# Nanobody variants against very short patch repair endonuclease

The target is bacterial very short patch repair endonuclease.

Target sequence: MRARRKPMTRSENMARVKSKNTKPEVYLRKLLWHEGLRYRINYKDLSGKPDIYLPGYRTAIFVNGCFWHLHEGCKLSTIPKTNYDFWKEKLEGNAERDKRNYKKLEALGINVVVVWGCEIKEMMKSEETERDFIKKLVNLITAKEQS

Starting nanobody, numbered sequentially rather than by an antibody scheme: QVQLVESGGGLVQAGDSLRLSCAASGRTYEDYNDGWFRQALGKEREFVAVIEWPVGIAYYTDSVKGRFTISRDNAKNTVYLQMNSLKPEDTAVYYCARVVYIESDGGGYYEIEEYWGQGTQVTVSS

This is the structural model for those sequences.
Amino acid sequence: MRARRKPMTRSENMARVKSKNTKPEVYLRKLLWHEGLRYRINYKDLSGKPDIYLPGYRTAIFVNGCFWHLHEGCKLSTIPKTNYDFWKEKLEGNAERDKRNYKKLEALGINVVVVWGCEIKEMMKSEETERDFIKKLVNLITAKEQS
Amino acid sequence: QVQLVESGGGLVQAGDSLRLSCAASGRTYEDYNDGWFRQALGKEREFVAVIEWPVGIAYYTDSVKGRFTISRDNAKNTVYLQMNSLKPEDTAVYYCARVVYIESDGGGYYEIEEYWGQGTQVTVSS
């Protein structure tokens, strides 16, 4: 009989992760681990050097900041006014490089998934949002045996 | 209004480490990016590092990747730049900057405000 200890809820476990100022990619990796997924980190042999690579599903995951990678339609991707020409060239160049890297990976039959900083924030704020997002992400990863 | 004050600069030798601090004071905001820039004598100010809201993803210029680390202590309202394996070409005045996202009229759209520190000199001798 092992009923005496009160197990922590998913929300309590994730609050502990967030309270330790966990890096966004580590937060996401822990969620994937809890779903039973296996991955490699810092897999530098792939175009764009994805934050997470799942070899068994041929899936690369990029964790992108909305400012640095110019998340389309996101309120957080406003270009600074000081040194505007520099920032515009830098940030648009980043976004264009991203597109080229994703196309290269896709040409190799690798599924590319991007998780944005704003999405991670909403996951950290709401257990329901976190659960829904991870369900969708796992489905994108595991359903690729047919797509 | 936000005021930024850098500290921690100085004269060091190649290979040394140095930690810069940027203390923010004044109006409190929740939504901001913090960054470090540097300007060597006779050159234009260049980007070094940024740590972005909301989740603290960090980015660096290529020449400092693996050597410099940007971090933030929200309780102290301070951003840091840890500089390891310093080289003479890292010699510059280092400036911190904060870009604050301002929500207008119940979240319709964002405006930004930019704040800059006065700079701290870092000199790396060979």
């Amino acid at each position: 009989m092992r009923a005496r200890r009160k197990p922590m809820t998913r929300s309590e476990n994730m609050a502990r992760v967030k309270s330790k100022n966990t890096k966004p990619e580590v937060y996401l990796r822990k969620l994937l681990w809890h779903e039973g997924l296996r991955y490699r980190i810092n897999y530098k042999d792939l175009s764009g050097k994805p934050d997470i690579y799942l070899p068994g599903y041929r899936t690369a995951i990029f964790v992108n900041g909305c400012f640095w990678h110019l998340h389309e339609g996101c309120k957080l991707s406003t270009i600074p006014k000081t040194n505007y020409d520099f920032w515009k060239e830098k940030l648009e160049g980043n976004a264009e490089r991203d597109k080229r890297n994703y196309k290269k990976l896709e040409a190799l039959g690798i599924n590319v998934v991007v998780v944005w900083g704003c999405e991670i924030k909403e996951m950290m704020k709401s257990e329901e949002t976190e659960r829904d997002f991870i369900k969708k992400l796992v489905n994108l990863i595991t359903a690729k045996e047919q797509s | 209004q936000v005021q930024l004050v850098e500290s921690g600069g100085g004269l060091v030798q190649a290979g040394d480490s140095l930690r810069l601090s940027c203390a923010a004071s004044g109006r409190t905001y929740e939504d901001y990016n913090d960054g470090w820039f540097r300007q060597a004598l006779g050159k234009e100010r260049e980007f070094v590092a940024v740590i972005e809201w909301p989740v603290g993803i960090a980015y660096y210029t290529d020449s400092v990747k693996g050597r410099f680390t940007i971090s933030r202590d929200n309780a102290k309202n301070t951003v840091y730049l840890q500089m390891n394996s310093l080289k003479p070409e890292d010699t510059a005045v280092y400036y911190c900057a904060r870009v604050v996202y301002i929500e207008s009229d119940g979240g319709g759209y964002y405006e930004i405000e930019e704040y800059w520190g006065q700079g701290t000199q870092v000199t790396v001798s060979s």

All structures and binding effects here are computer predictions, not measurements.

## The binder's CDRs against the target's loops

The first variant, Y101I/E114V, changes CDR3. Binder Y101 rests on target L76 and hydrogen-bonds to its backbone, while binder E114 lies along target P80, K81 and T82, hydrogen-bonding to the last two. The variant comes out behind in the prediction, so the starting design remains the reference. I101 still touches L76 and V114 only T82. Neither side chain can hydrogen-bond, a likely cost, though their shares cannot be separated.

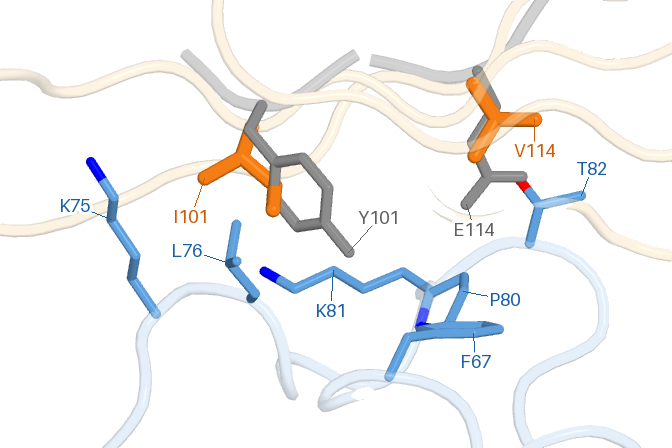
Y101I/E114V near target L76 and P80–T82, with old side chains gray, new ones orange and target residues blue. Each close-up shows one of several predicted models, with close polar atoms joined by dashes; the text goes by what most predictions agree on, which may be fewer bonds.

E114R alone reverses the charge beside target K81 and T82. It falls far behind in the prediction, with no dependable binding pose. Arginine probably fails because it cannot accept glutamate's hydrogen bonds and brings positive charge near a lysine.

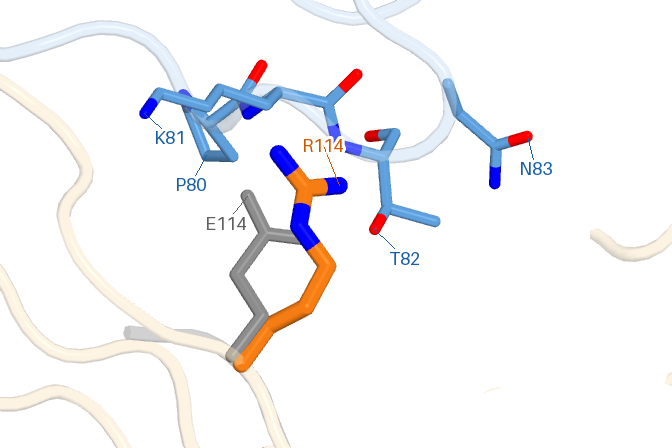
E114R, laid onto the earlier design's pose, near target P80–N83.

E52R/E114Q removes that same acid and another in CDR2, where binder E52 touches target G65 and F67 and hydrogen-bonds to the backbone of C66, F67 and W68. The prediction puts this pair far behind, and its placement is uncertain. Backbone NH groups suit a carboxylate much better than an arginine, but either change could be responsible.

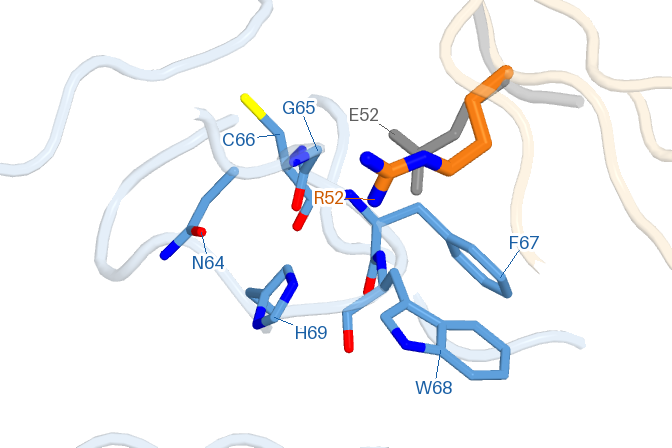
E52R, laid onto the earlier design's pose, beside target N64–H69.

Y101H puts a smaller ring in place of the tyrosine on target L76. It comes out behind. Histidine keeps both the contact and the backbone hydrogen bond, so the contacts offer little explanation; tyrosine's size and reach may simply fit better.

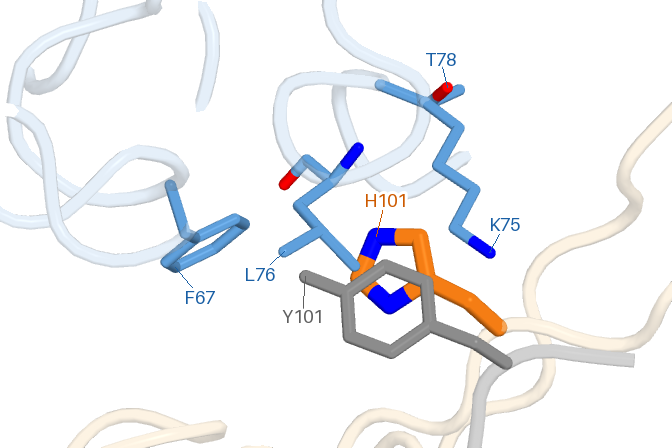
Y101H near target F67, K75, L76 and T78.

Y110F removes the hydroxyl from a CDR3 tyrosine lying against target K75 and L76. In the prediction it trails the reference. F110 retains K75 but loses L76, perhaps giving up contact with nothing in return.

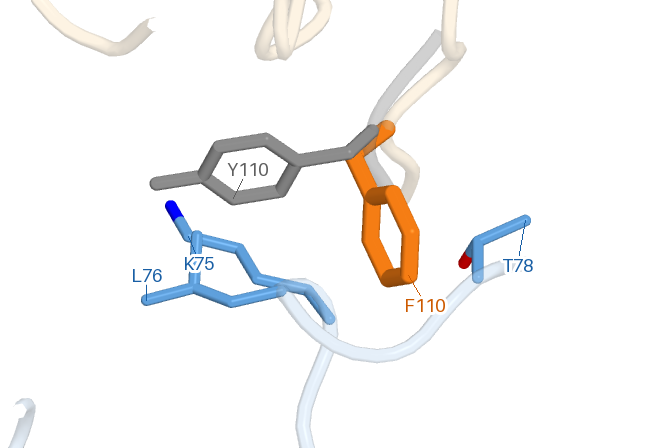
Y110F beside target K75, L76 and T78.

## Around target K121 and the neighboring loops

P54R replaces a CDR2 proline that touches target L76 and the helix residues G117 and K121. It comes out about level and is not kept. Arginine finds no lasting contact and binder V55 leaves the helix, while binder D31 gains a salt bridge to target K121, which may offset those losses.

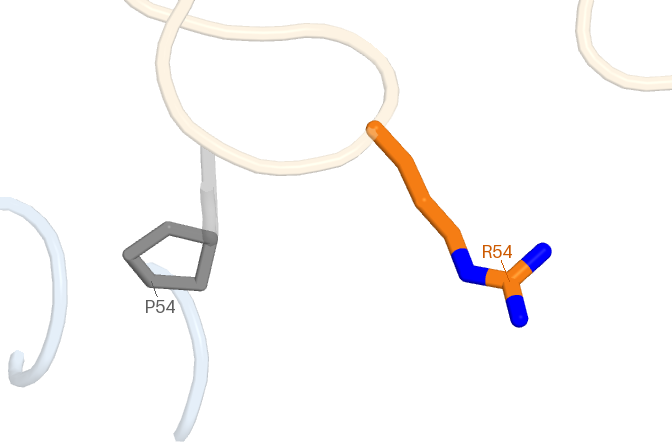
P54R, with the old binder laid onto the new pose and no target residue close enough to draw.

Y110P returns to the tyrosine on target K75 and L76. This variant comes out ahead in the prediction and becomes the reference. Proline touches only K75, as phenylalanine did, so the L76 contact cannot be essential. Elsewhere, binder E30 gains salt bridges to target K121 and K125, while binder W53 leaves L76. Proline's rigid backbone may settle CDR3 in a way that permits this shift.

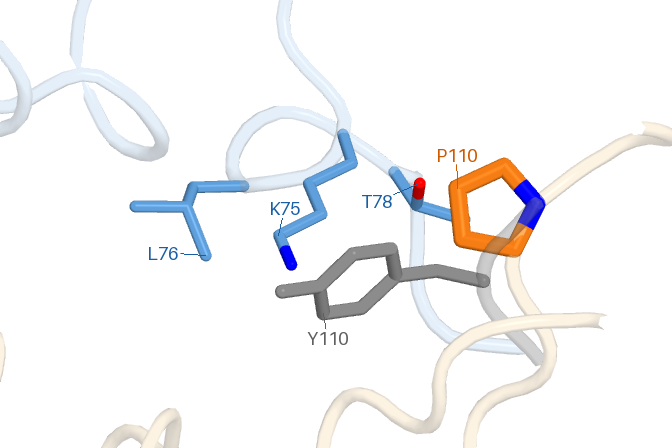
Y110P next to target K75, L76 and T78.

I57S/E114W alters binder I57, which sits against target P24 and G65, and binder E114, hydrogen-bonded to target K81 and T82. The result is far behind the reference, and no reliable pose emerges. Serine offers less hydrophobic surface and tryptophan puts bulk in place of a hydrogen-bond acceptor; either could be the cause.

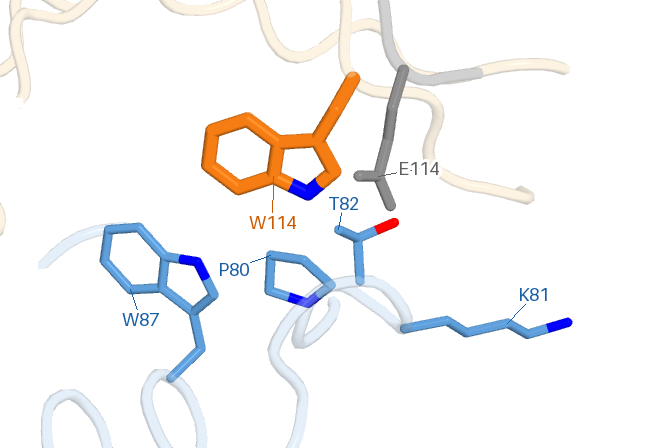
E114W near target P80, K81, T82 and W87.

E30Y/P54Q changes the CDR1 glutamate paired with target K121 and K125, along with the proline touching K121. The prediction leaves it far behind. Q54 still reaches K121, but Y30 makes no stable contact, and binder Y59 loses its hydrogen bond to target H69. The missing salt bridges are a plausible cause, though E30Y is not tested alone.

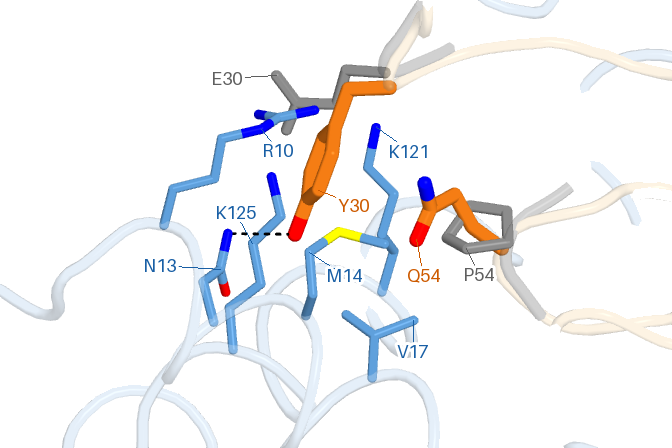
E30Y/P54Q with target R10, N13, M14, V17, K121 and K125.

## CDR2 and the target's aromatic patch

Y59H shortens a CDR2 tyrosine that covers target G65, W68 and H69 and hydrogen-bonds to the G65 backbone and to H69. It lands behind in the prediction. Histidine touches and hydrogen-bonds to W68 alone, suggesting that tyrosine's length is needed to span this loop.

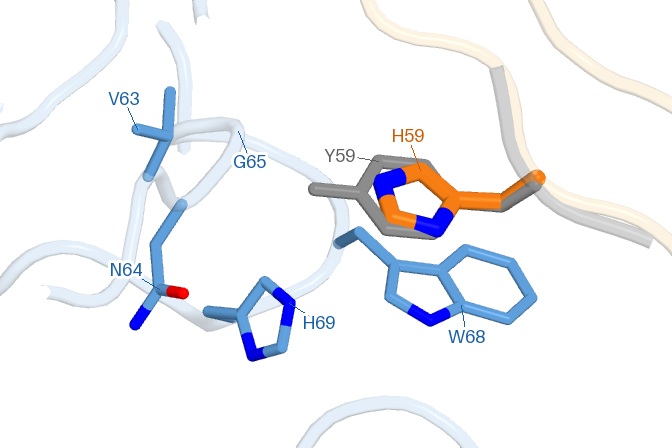
Y59H near target G65, W68 and H69.

W53S removes a CDR2 tryptophan that has no lasting target contact in the current reference. The variant comes out ahead and is the new reference, carrying Y110P with it. Serine makes no steady contact either, though binder Y101 now reaches target K75. The benefit appears indirect, perhaps from giving neighboring loops more room.

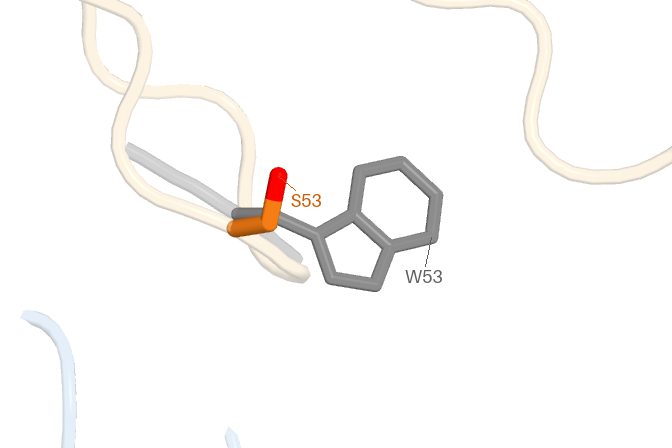
W53S, with no target residue near enough to draw.

A58T/V99L combines a CDR2 position without stable target contact and a CDR3 valine that only grazes target P80. The prediction puts the pair ahead, and both changes join the reference. T58 stays clear of the target, while L99 reaches target F67 and W87. Binder N33 also gains target F67, binder F37 gains target F86, and binder Y109 hydrogen-bonds to the target G73 backbone, although binder F47 leaves W87. The longer leucine plausibly fills space against the aromatic rings, but a contribution from T58 cannot be excluded.

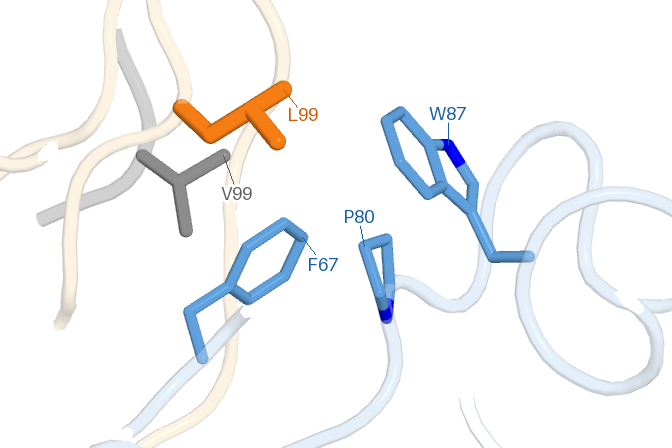
V99L beside target F67, P80 and W87.

## CDR3 along target G73 to P80

Y101W enlarges the ring that rests on target L76 and bonds to its backbone. It comes out behind in the prediction. Tryptophan keeps touching L76 and reaches target F67, but its hydrogen bond goes to the target K75 backbone, and binder N33 and I112 lose F67. With the smaller histidine also behind, tyrosine seems the best fit among those tried.

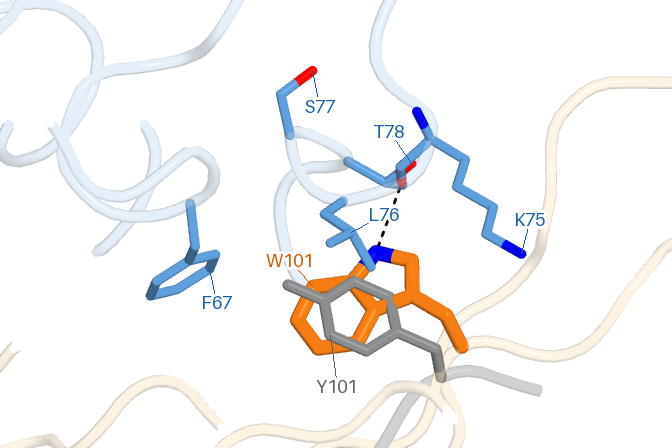
Y101W near target F67 and K75–T78.

Y109F removes the hydroxyl from the binder tyrosine that touches target G73 and hydrogen-bonds to its backbone. The prediction is essentially unchanged, and Y109 stays. Phenylalanine loses the bond but lies along target G73, C74 and K75, apparently an even trade.

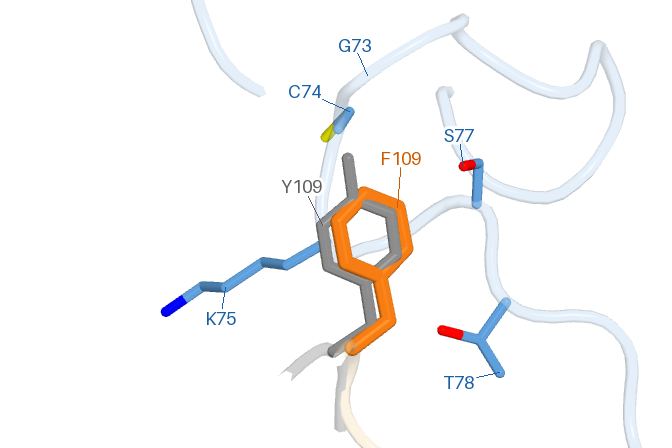
Y109F beside target G73, C74 and K75.

I112V trims a binder isoleucine nestled against target F67, T78 and P80. This variant falls behind. Valine keeps T78 and P80 but appears too short for F67. Hydrogen bonds from binder Y109 to target G73 and from the binder P110 backbone to target T78 also disappear, suggesting a looser CDR3.

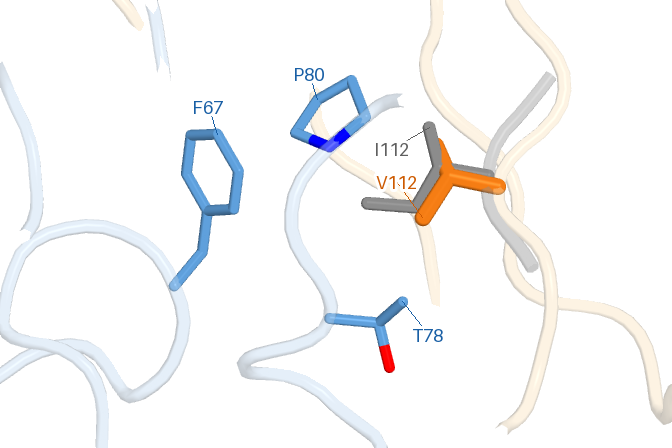
I112V against target F67, T78 and P80.

P110I/I112V repeats that trim and replaces the proline that touches target K75 and bonds through its backbone to T78. The pair finishes behind the reference. I110 touches K75 and T78 without the hydrogen bond, and V112 again misses F67. Since I112V alone is behind and also loses that bond, the effect of P110I is unclear, beyond failing to make up the loss.

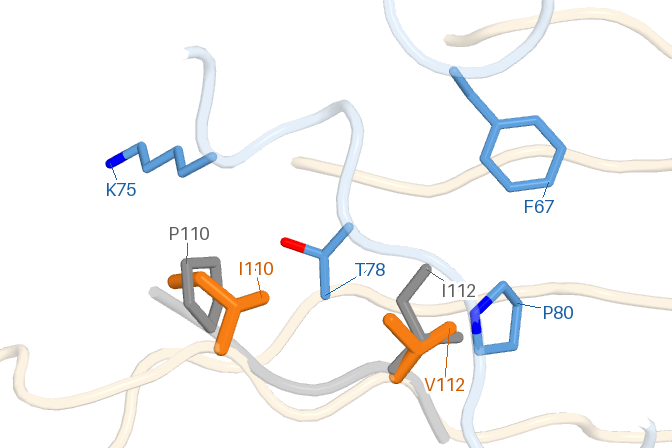
P110I/I112V near target F67, K75, T78 and P80.

## CDR2 beside the target's K121 helix

P54W puts a large ring in place of the binder proline, which now touches only target K121. It comes out behind in the prediction. Tryptophan keeps K121 and adds target M124, but binder I57 loses target G65. Arginine was tolerated here without touching the target, so the trouble may be a rigid ring wedged against the helix.

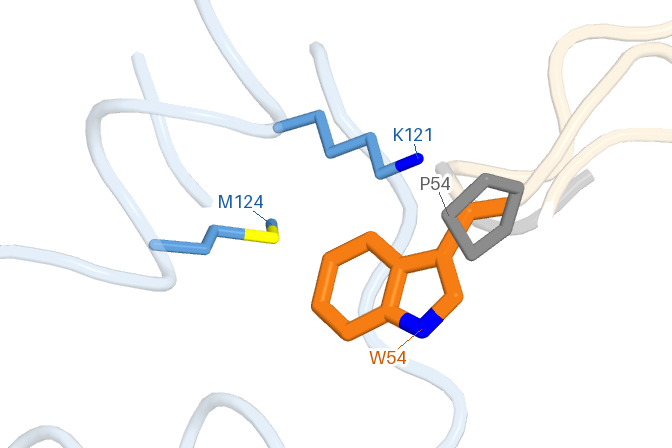
P54W beside target K121 and M124.

## What this target wants

The best design carries W53S/A58T/V99L/Y110P and comes out far ahead of the start in the prediction, with a confidently modelled interface.

Final sequence: QVQLVESGGGLVQAGDSLRLSCAASGRTYEDYNDGWFRQALGKEREFVAVIESPVGITYYTDSVKGRFTISRDNAKNTVYLQMNSLKPEDTAVYYCARLVYIESDGGGYPEIEEYWGQGTQVTVSS

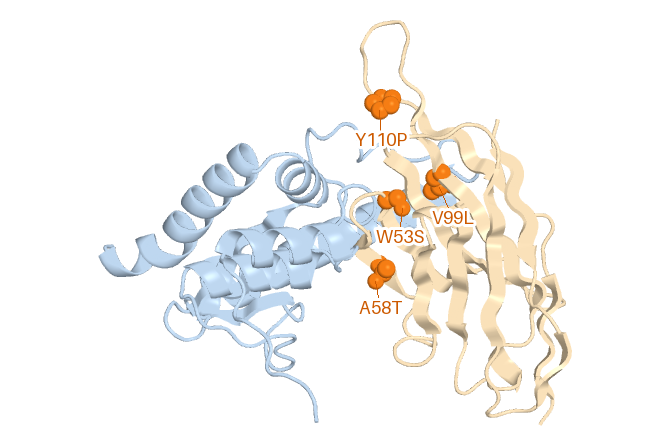
The final complex, with the target pale blue, the binder pale orange and side chains that differ from the start as orange spheres.

The predictions favor hydrophobic cover for target F67, W68, F86 and W87, supplied by binder F37, F47, V50, L99 and I112, with isoleucine preferred to valine at 112. Binder V55 and I57 similarly cover target P24. Tyrosines at binder 59 and 101 combine surface contact with hydrogen bonds to the backbone of target G65 and L76, while 109 accepts tyrosine or phenylalanine. Proline is favored at binder 110, and serine over tryptophan at 53.

The modelled interface also relies on acids. Binder E30, D31 and E111 pair with target lysines K121, K125 and K81. Binder E52 bonds to the backbone of target C66 and W68, and binder E114, in the final model, to target N83 and W87. Every variant replacing E30, E52 or E114 falls behind, though only E114R isolates the effect. The predictions argue against removing these acids, shrinking binder Y59 or I112, resizing Y101, or placing tryptophan at 54.